# Binding the mixed face of a coelacanth NTR domain

A surface that mixes oily and charged side chains sets a binder two tasks: it must cover the nonpolar groups closely, and it must leave the polar ones with either water or a partner. The target here, an NTR domain-containing protein from Latimeria chalumnae, offers such a surface, with aromatic and aliphatic residues lying among acids and bases.

Target sequence: MCLLECRKEKDEREYYCFSEFAINGIVYDVEIIGKGVRLITLLMNGDGFYKLSRLYITPDGFFLKIKVLVVDTLSCTRSCPDFKPGNRYIMMGQIYHKRERLPQTVLELVAGKMKPGDGLLRSSDYVKRFNRKRDQKMKAAAQRKCK

The starting design is a 94-residue minibinder: DRIMEMLMRAYRNARDSGDPDDALIALHVFLRSFAGDPEAKRKVEEALRELKETNSEFDIEIRDDDATVTRDDATLTLPFDAERVDEVRYRRFR

Modelled complex:
């Protein structure tokens, strides 16, 4: 069931405090692995992290690669974010854990493609194209304590 | 074709803004998107020669099967064909 997330935004600080990771990076690769299930690879430098996180990173020279699974809500009538290689996005979401509970159909699709510590984005999570105004809002959110 | 132009424009914009890290990322994405395409190889070789001339912090070497960009003690490898990667994944503790 779609939970309305494709239609309305919350404050960036609310997403920042709730999310396990908050990053910006450039899409390096997009793999469509099933209906409404994409695996994206981001390229980042060290300045791309807005908060301390336990995301797995893979070194690629002096850059960092991060894998993020994107699971669209299939019952939404609105499209979720389109990830284009070469575009920079700000993303806030959860970190995939061994006990992370995804539908069995999704788990079968991602077998062998994800490891605990990779990122997880659902339709309710924050994803926006990068711009300096949004970047400044994220840095401001990072300076304030969460409750 | 249109995607090639868009990605090369991203490279040029980053280059012209004095943002060599983003320029290299744009080339990395470009090669990933067009792996094995001889025209893509030629465009990246030309772009790397431009970066070499304008960015003294990079030690750039262009070879038949790849190019390398070294800065300080780290080396980025840009393969021209299918990506060959020995990836070491680390948990970030910060």
């Amino acid at each position: 069931m779609c939970l309305l997330e494709c239609r309305k935004e919350k404050d960036e600080r609310e997403y920042y405090c709730f999310s396990e990771f908050a990053i910006n990076g450039i899409v390096y690769d997009v793999e469509i692995i099933g209906k409404g299930v994409r695996l994206i690879t981001l390229l980042m430098n060290g300045d791309g992290f807005y908060k301390l996180s336990r995301l797995y990173i893979t070194p690629d020279g002096f850059f960092l690669k991060i894998k993020v699974l994107v699971v669209d809500t299939l019952s939404c009538t609105r499209s979720c974010p389109d990830f284009k290689p070469g575009n920079r996005y700000i993303m806030m979401g959860q970190i995939y854990h061994k006990r992370e509970r995804l539908p069995q159909t999704v788990l079968e699709l991602v077998a062998g493609k994800m490891k605990p510590g990779d990122g997880l984005l659902r339709s309710s999570d924050y994803v926006k194209r990068f711009n300096r105004k949004r970047d400044q809002k994220m840095k401001a959110a990072a300076q304030r304590k969460c409750k | 074709d249109r995607i090639m132009e868009m990605l090369m424009r991203a490279y040029r914009n980053a280059r012209d803004s004095g943002d060599p890290d983003d320029a290299l990322i744009a080339l990395h994405v470009f090669l990933r998107s067009f792996a094995g395409d001889p025209e893509a190889k030629r465009k990246v070789e030309e772009a790397l020669r431009e970066l070499k001339e304008t960015n003294s912090e990079f030690d750039i070497e262009i070879r038949d099967d790849d190019a390398t960009v070294t800065r300080d003690d780290a080396t980025l490898t840009l393969p021209f064909d299918a990506e060959r990667v020995d990836e070491v994944r680390y948990r970030r503790f910060r």

The binder lays its second helix across the target's strands, with its own sheet and C-terminal tail alongside. Each variant makes a swap in the working design, the best so far, and is compared with it. All structures and outcomes are computed, with no assay behind them.

## The second helix and its surroundings

Ile25Met alters a second-helix residue that rests on the target's Ile26, Leu43 and Phe63. The predicted verdict is improved binding, and the variant becomes the working design. Methionine keeps all three partners and also reaches the target's Met44. Its longer, unbranched side chain probably follows this nonpolar surface better than isoleucine can.

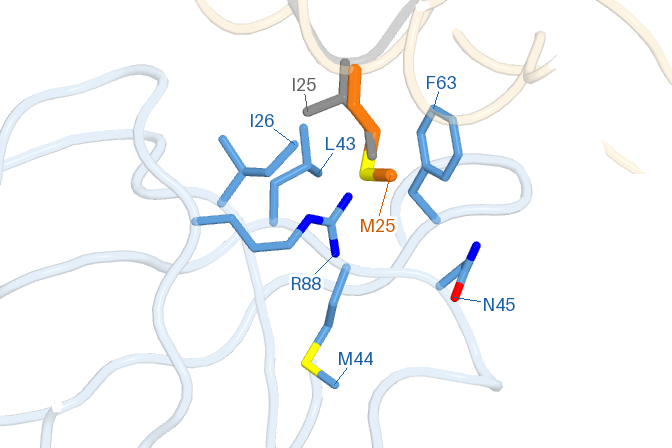
Ile25Met beside the target's Ile26, Leu43, Met44 and Phe63, with the old side chain gray, the new one orange and target residues blue. Each close-up shows one of several predicted models, with close polar atoms joined by dashes; some don't hold up in repeat predictions, and the text doesn't count them.

Ile3Leu lies in the first helix, where isoleucine has no steady contact with the target. This variant is predicted to bind about as well, so Ile3 stays. Leucine only grazes the target's Pro85, apparently too lightly to matter.

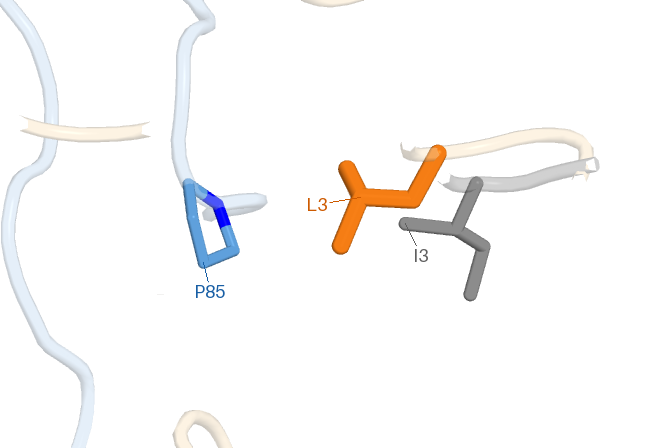
Ile3Leu with the target's Pro85.

Tyr90Phe removes a hydroxyl from the tail, where tyrosine lies against the target's Pro59 and forms a backbone-to-backbone hydrogen bond with Ile57. The swap is likely neutral for predicted binding and is not kept. Phenylalanine holds no steady contact, while elsewhere the binder's Asp21 gains a hydrogen bond to the target's Asn45. Either the tail contact is worth little or the new bond offsets its loss.

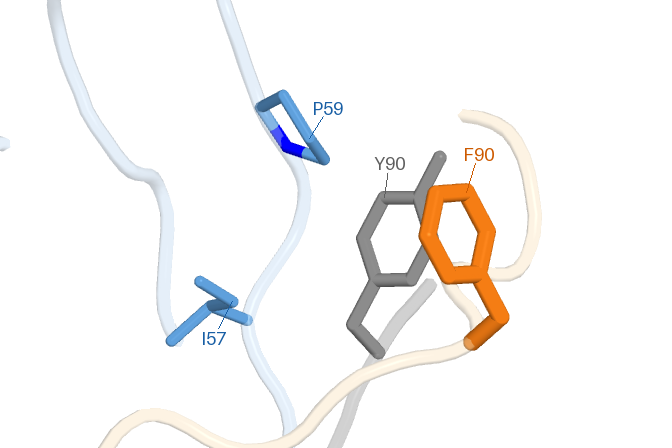
Tyr90Phe with the target's Ile57 and Pro59.

Val29Ile adds a carbon to a second-helix residue that sits against the target's Tyr28 and Pro85. The computed verdict is reduced binding, and Val29 remains. Isoleucine keeps both partners and adds the target's Ile26, Leu43 and Gly86, while the binder's Arg89 settles against the target's Tyr56. These gains do not explain the loss, though the extra bulk may crowd a space that valine already fills.

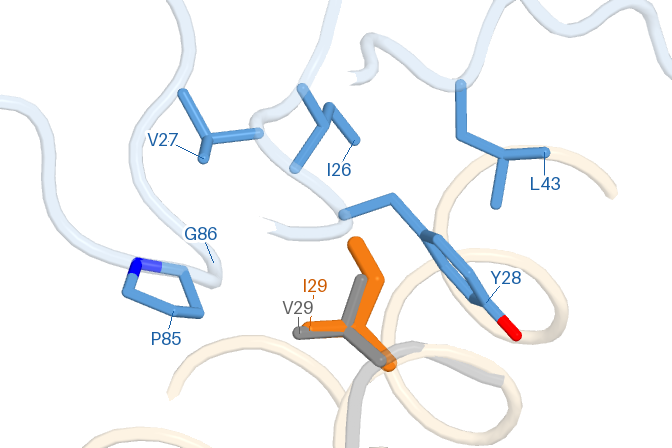
Val29Ile among the target's Ile26, Tyr28, Leu43, Pro85 and Gly86.

## The target's paired phenylalanines

Leu76Phe places a ring on the binder's third strand, where leucine meets the target's Asp60, Phe62 and Phe63. The variant is predicted to bind far worse and is set aside. No reliable bound arrangement emerges, so new contacts cannot be read. A plausible cause is that the broad, rigid ring does not fit the room leucine occupies.

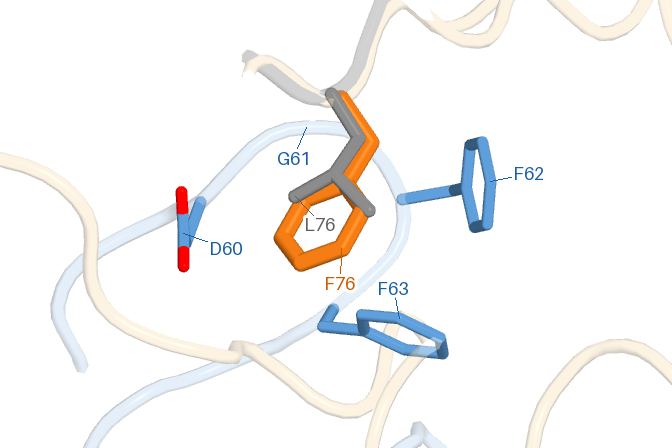
Leu76Phe laid onto the earlier design's pose, with the target's Asp60, Gly61, Phe62 and Phe63.

Leu24Trp enlarges a second-helix residue that touches the same target pair, Phe62 and Phe63. It is likely a large setback for predicted binding, and Leu24 stays. Again the modelled complex is too uncertain to interpret. Aromatic rings can pack well together, but only with space to do so, and tryptophan may push the surfaces apart or disturb the binder's own fold.

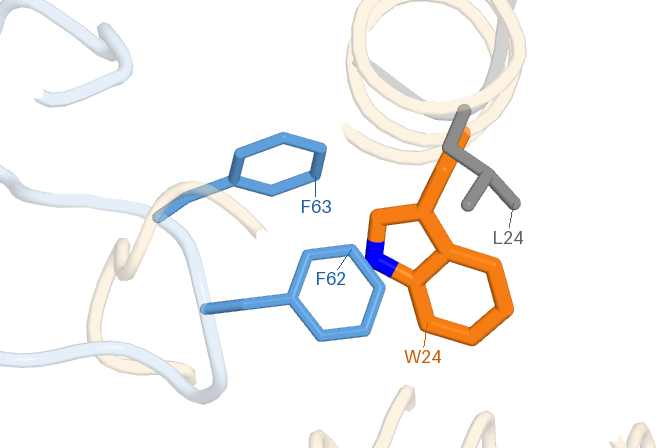
Leu24Trp laid onto the earlier design's pose, with the target's Phe62 and Phe63.

## The tail and the third helix

Tyr90Met puts a flexible chain in place of the tail residue that meets the target's Ile57 and Pro59. The predicted verdict is unchanged binding, so tyrosine is retained. Methionine finds no lasting partner, and this time no bond appears elsewhere, which suggests that the original contacts contribute little.

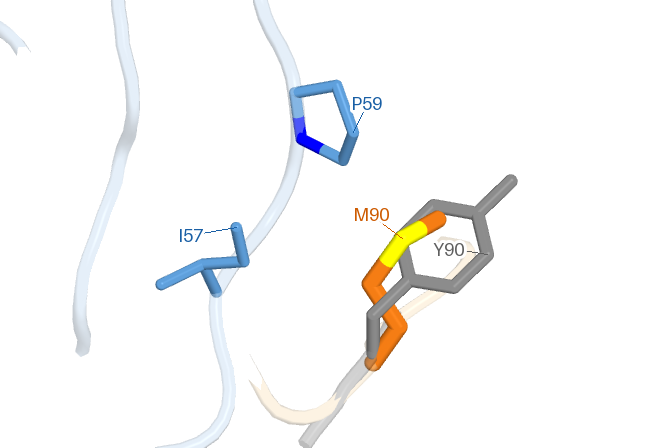
Tyr90Met with the target's Ile57 and Pro59.

Tyr90Glu brings a negative charge to that same position beside the target's Ile57 and Pro59. This variant is expected to bind about the same and is not adopted. Glutamate merely brushes the target's Tyr56. With aromatic, aliphatic and acidic replacements all tolerated, the position appears to be only loosely engaged.

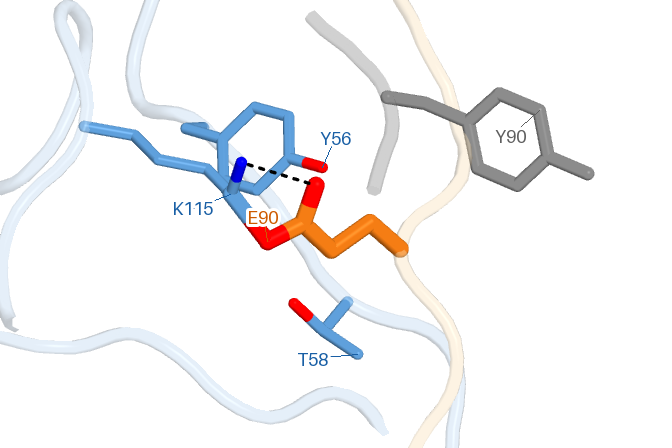
Tyr90Glu, with the old binder laid onto the new pose, near the target's Tyr56, Thr58 and Lys115.

Lys43Glu reverses a charge on the binder's third helix, at a residue with no steady target contact. It likely makes no difference to predicted binding, and Lys43 stays. Glutamate is equally unengaged, although the binder shifts on the target and its Asp21 gains a hydrogen bond to the target's Asn45. The charge is presumably too remote to count.

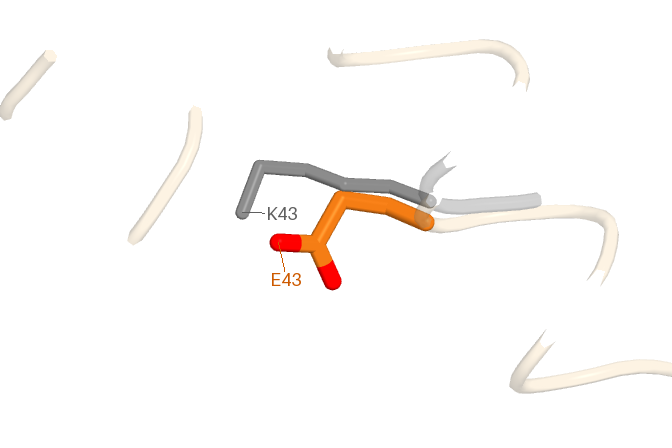
Lys43Glu, with no target residue close enough to be drawn.

## Around the target's Pro85

Ser33Gln lengthens a second-helix residue that only just reaches the target's Pro85. The computed verdict is improved binding, and the swap joins Met25 in the working design. The binder shifts, and glutamine lies against Pro85 while hydrogen-bonding to the backbone of the target's Tyr28. Reach is the likely reason: the carbon stem can cover the proline while the amide finds a partner too distant for serine.

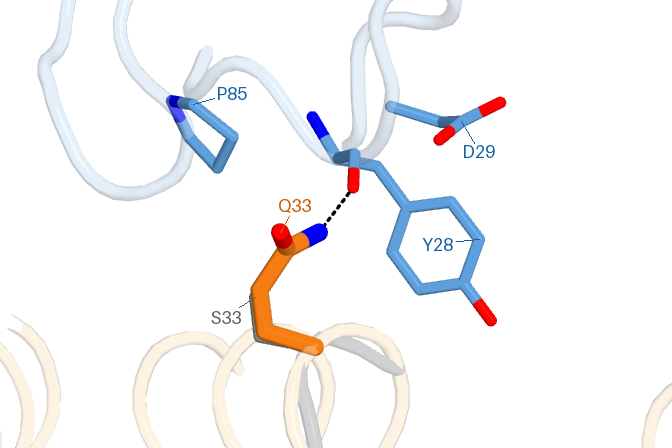
Ser33Gln with the target's Tyr28, Asp29 and Pro85.

Met6His changes a first-helix residue that also makes only glancing contact with the target's Pro85. This variant is predicted to bind better and is carried forward. Histidine packs against the target's Lys84 and forms hydrogen bonds with the Pro85 backbone and with Asn87, while the binder's Met25 gains contact with the target's Asn45. A compact ring with two nitrogens probably suits this polar edge, where methionine is a poor hydrogen-bonding partner.

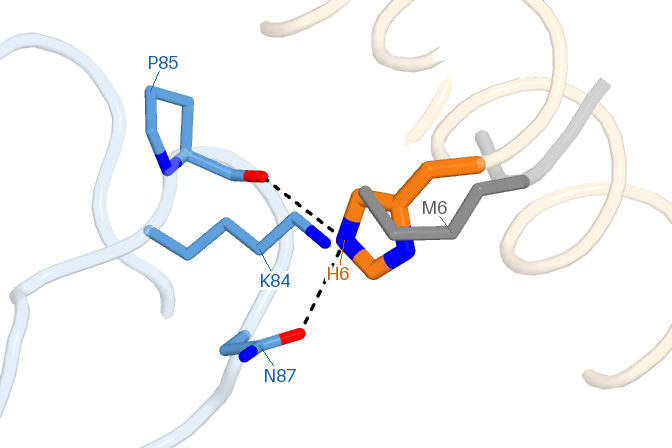
Met6His with the target's Lys84, Pro85 and Asn87.

## From the periphery to the target's Tyr28

Glu53Ala removes a charge from the third helix, where glutamate has no steady hold on the target. The swap is likely neutral for predicted binding, so Glu53 remains. Alanine has no steady partner either. The pose shifts and the binder's Arg32 stops packing against the target's Asp29, at no evident cost.

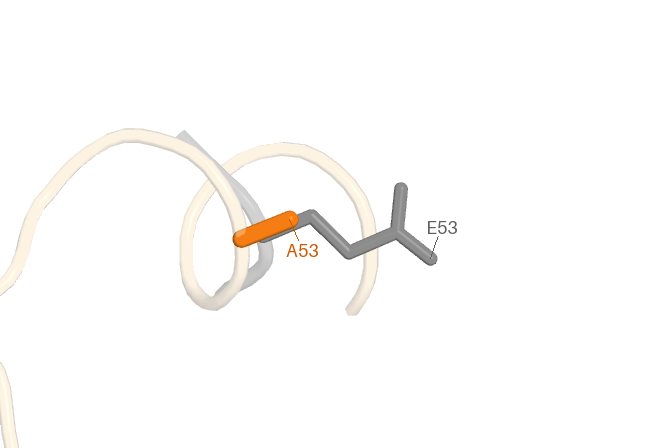
Glu53Ala, with no target residue close enough to be drawn.

Ala10Glu adds a charge to the first helix, where alanine makes no steady contact with the target. The predicted verdict is unchanged binding, and the swap is dropped. Glutamate skims the target's Gly86 and Asn87 without forming a steady bond, so added length alone seems to earn nothing here.

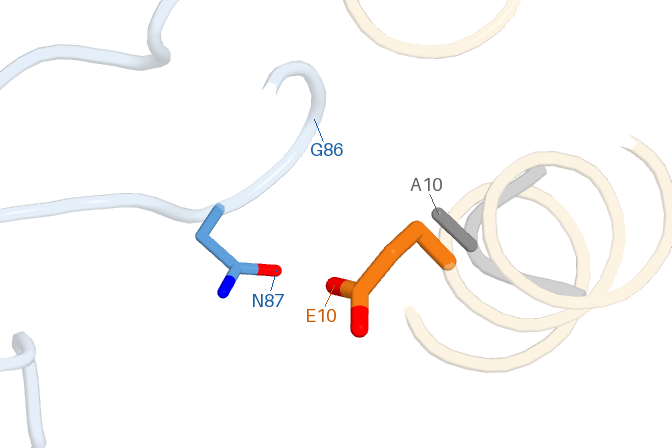
Ala10Glu with the target's Gly86 and Asn87.

Phe93Met replaces a ring near the tip of the tail that lightly touches the target's Ser53, Arg54 and Leu55. The variant is expected to bind about equally well, and Phe93 stays. Methionine keeps just a faint contact with Arg54, again suggesting that this stretch of tail is weakly attached.

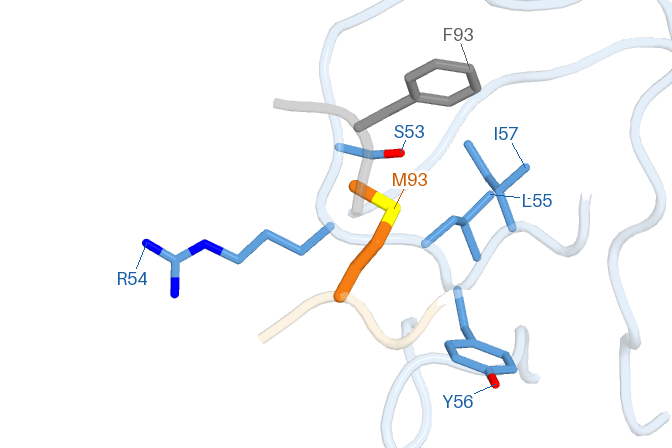
Phe93Met, with the old binder laid onto the new pose, along the target's Ser53 to Ile57.

His28Asn shrinks a second-helix residue that packs against the target's Tyr28 and Leu43 and hydrogen-bonds to its Asp60. It is likely a setback for predicted binding, and histidine is kept. Asparagine preserves the Asp60 bond and the Leu43 contact but loses Tyr28. The inference is that histidine serves twice, as a polar partner and as a ring against the tyrosine, and an amide fills only the first role.

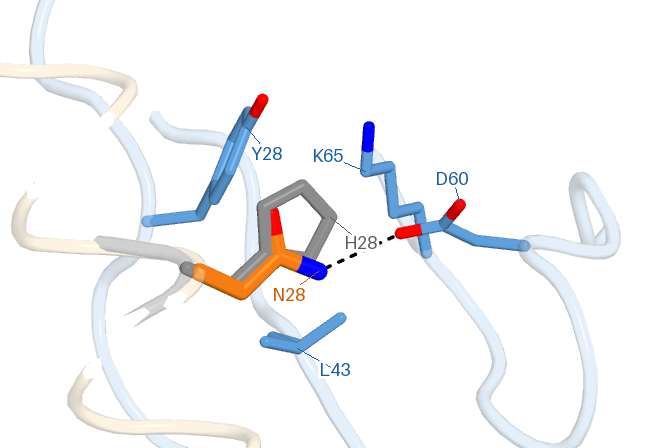
His28Asn with the target's Tyr28, Leu43, Asp60 and Lys65.

## The assembled interface

The best design overall carries Met6His + Ile25Met + Ser33Gln. It is predicted to bind far better than the starting design, and its interface is modelled with confidence.

Final sequence: DRIMEHLMRAYRNARDSGDPDDALMALHVFLRQFAGDPEAKRKVEEALRELKETNSEFDIEIRDDDATVTRDDATLTLPFDAERVDEVRYRRFR

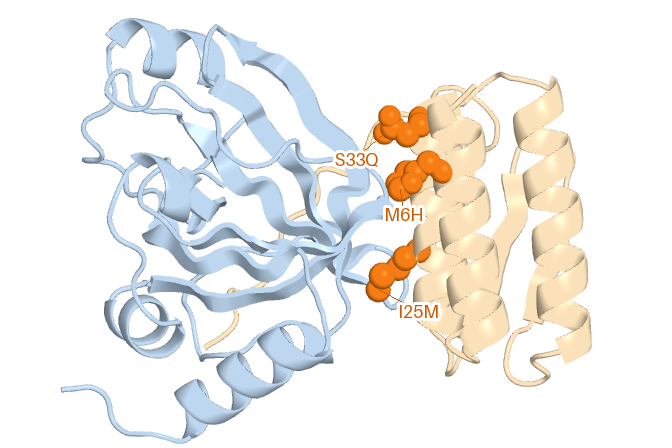
The final complex, with the target pale blue, the binder pale orange and the side chains that differ from the start as orange spheres.

## What this target wants

The predictions favor a closely fitted nonpolar core, carried mainly by the binder's second helix. Leucines at binder positions 24 and 76 cover the target's Phe62 and Phe63, with Val69, Arg71 and Ala74 also meeting Phe62. Position 25 favors flexible methionine over the target's Ile26, Leu43 and Met44, and position 29 favors valine over the larger isoleucine.

Around that core, the predictions favor side chains that both pack and hydrogen-bond: histidine at binder position 28 for the target's Tyr28 and Asp60, glutamine at 33 for Pro85 and the Tyr28 backbone, and histidine at 6 for Lys84, Pro85 and Asn87. The binder's Asp22, Arg32 and Arg89 form modelled salt bridges to the target's Arg88, Asp29 and Asp118, respectively, though no variant tests their worth.

Binder positions 3, 10, 43, 53, 90 and 93 appear indifferent to the swaps tried. What the predictions disfavor is bulky aromatics at 24 or 76, extra volume at 29 and loss of the ring at 28.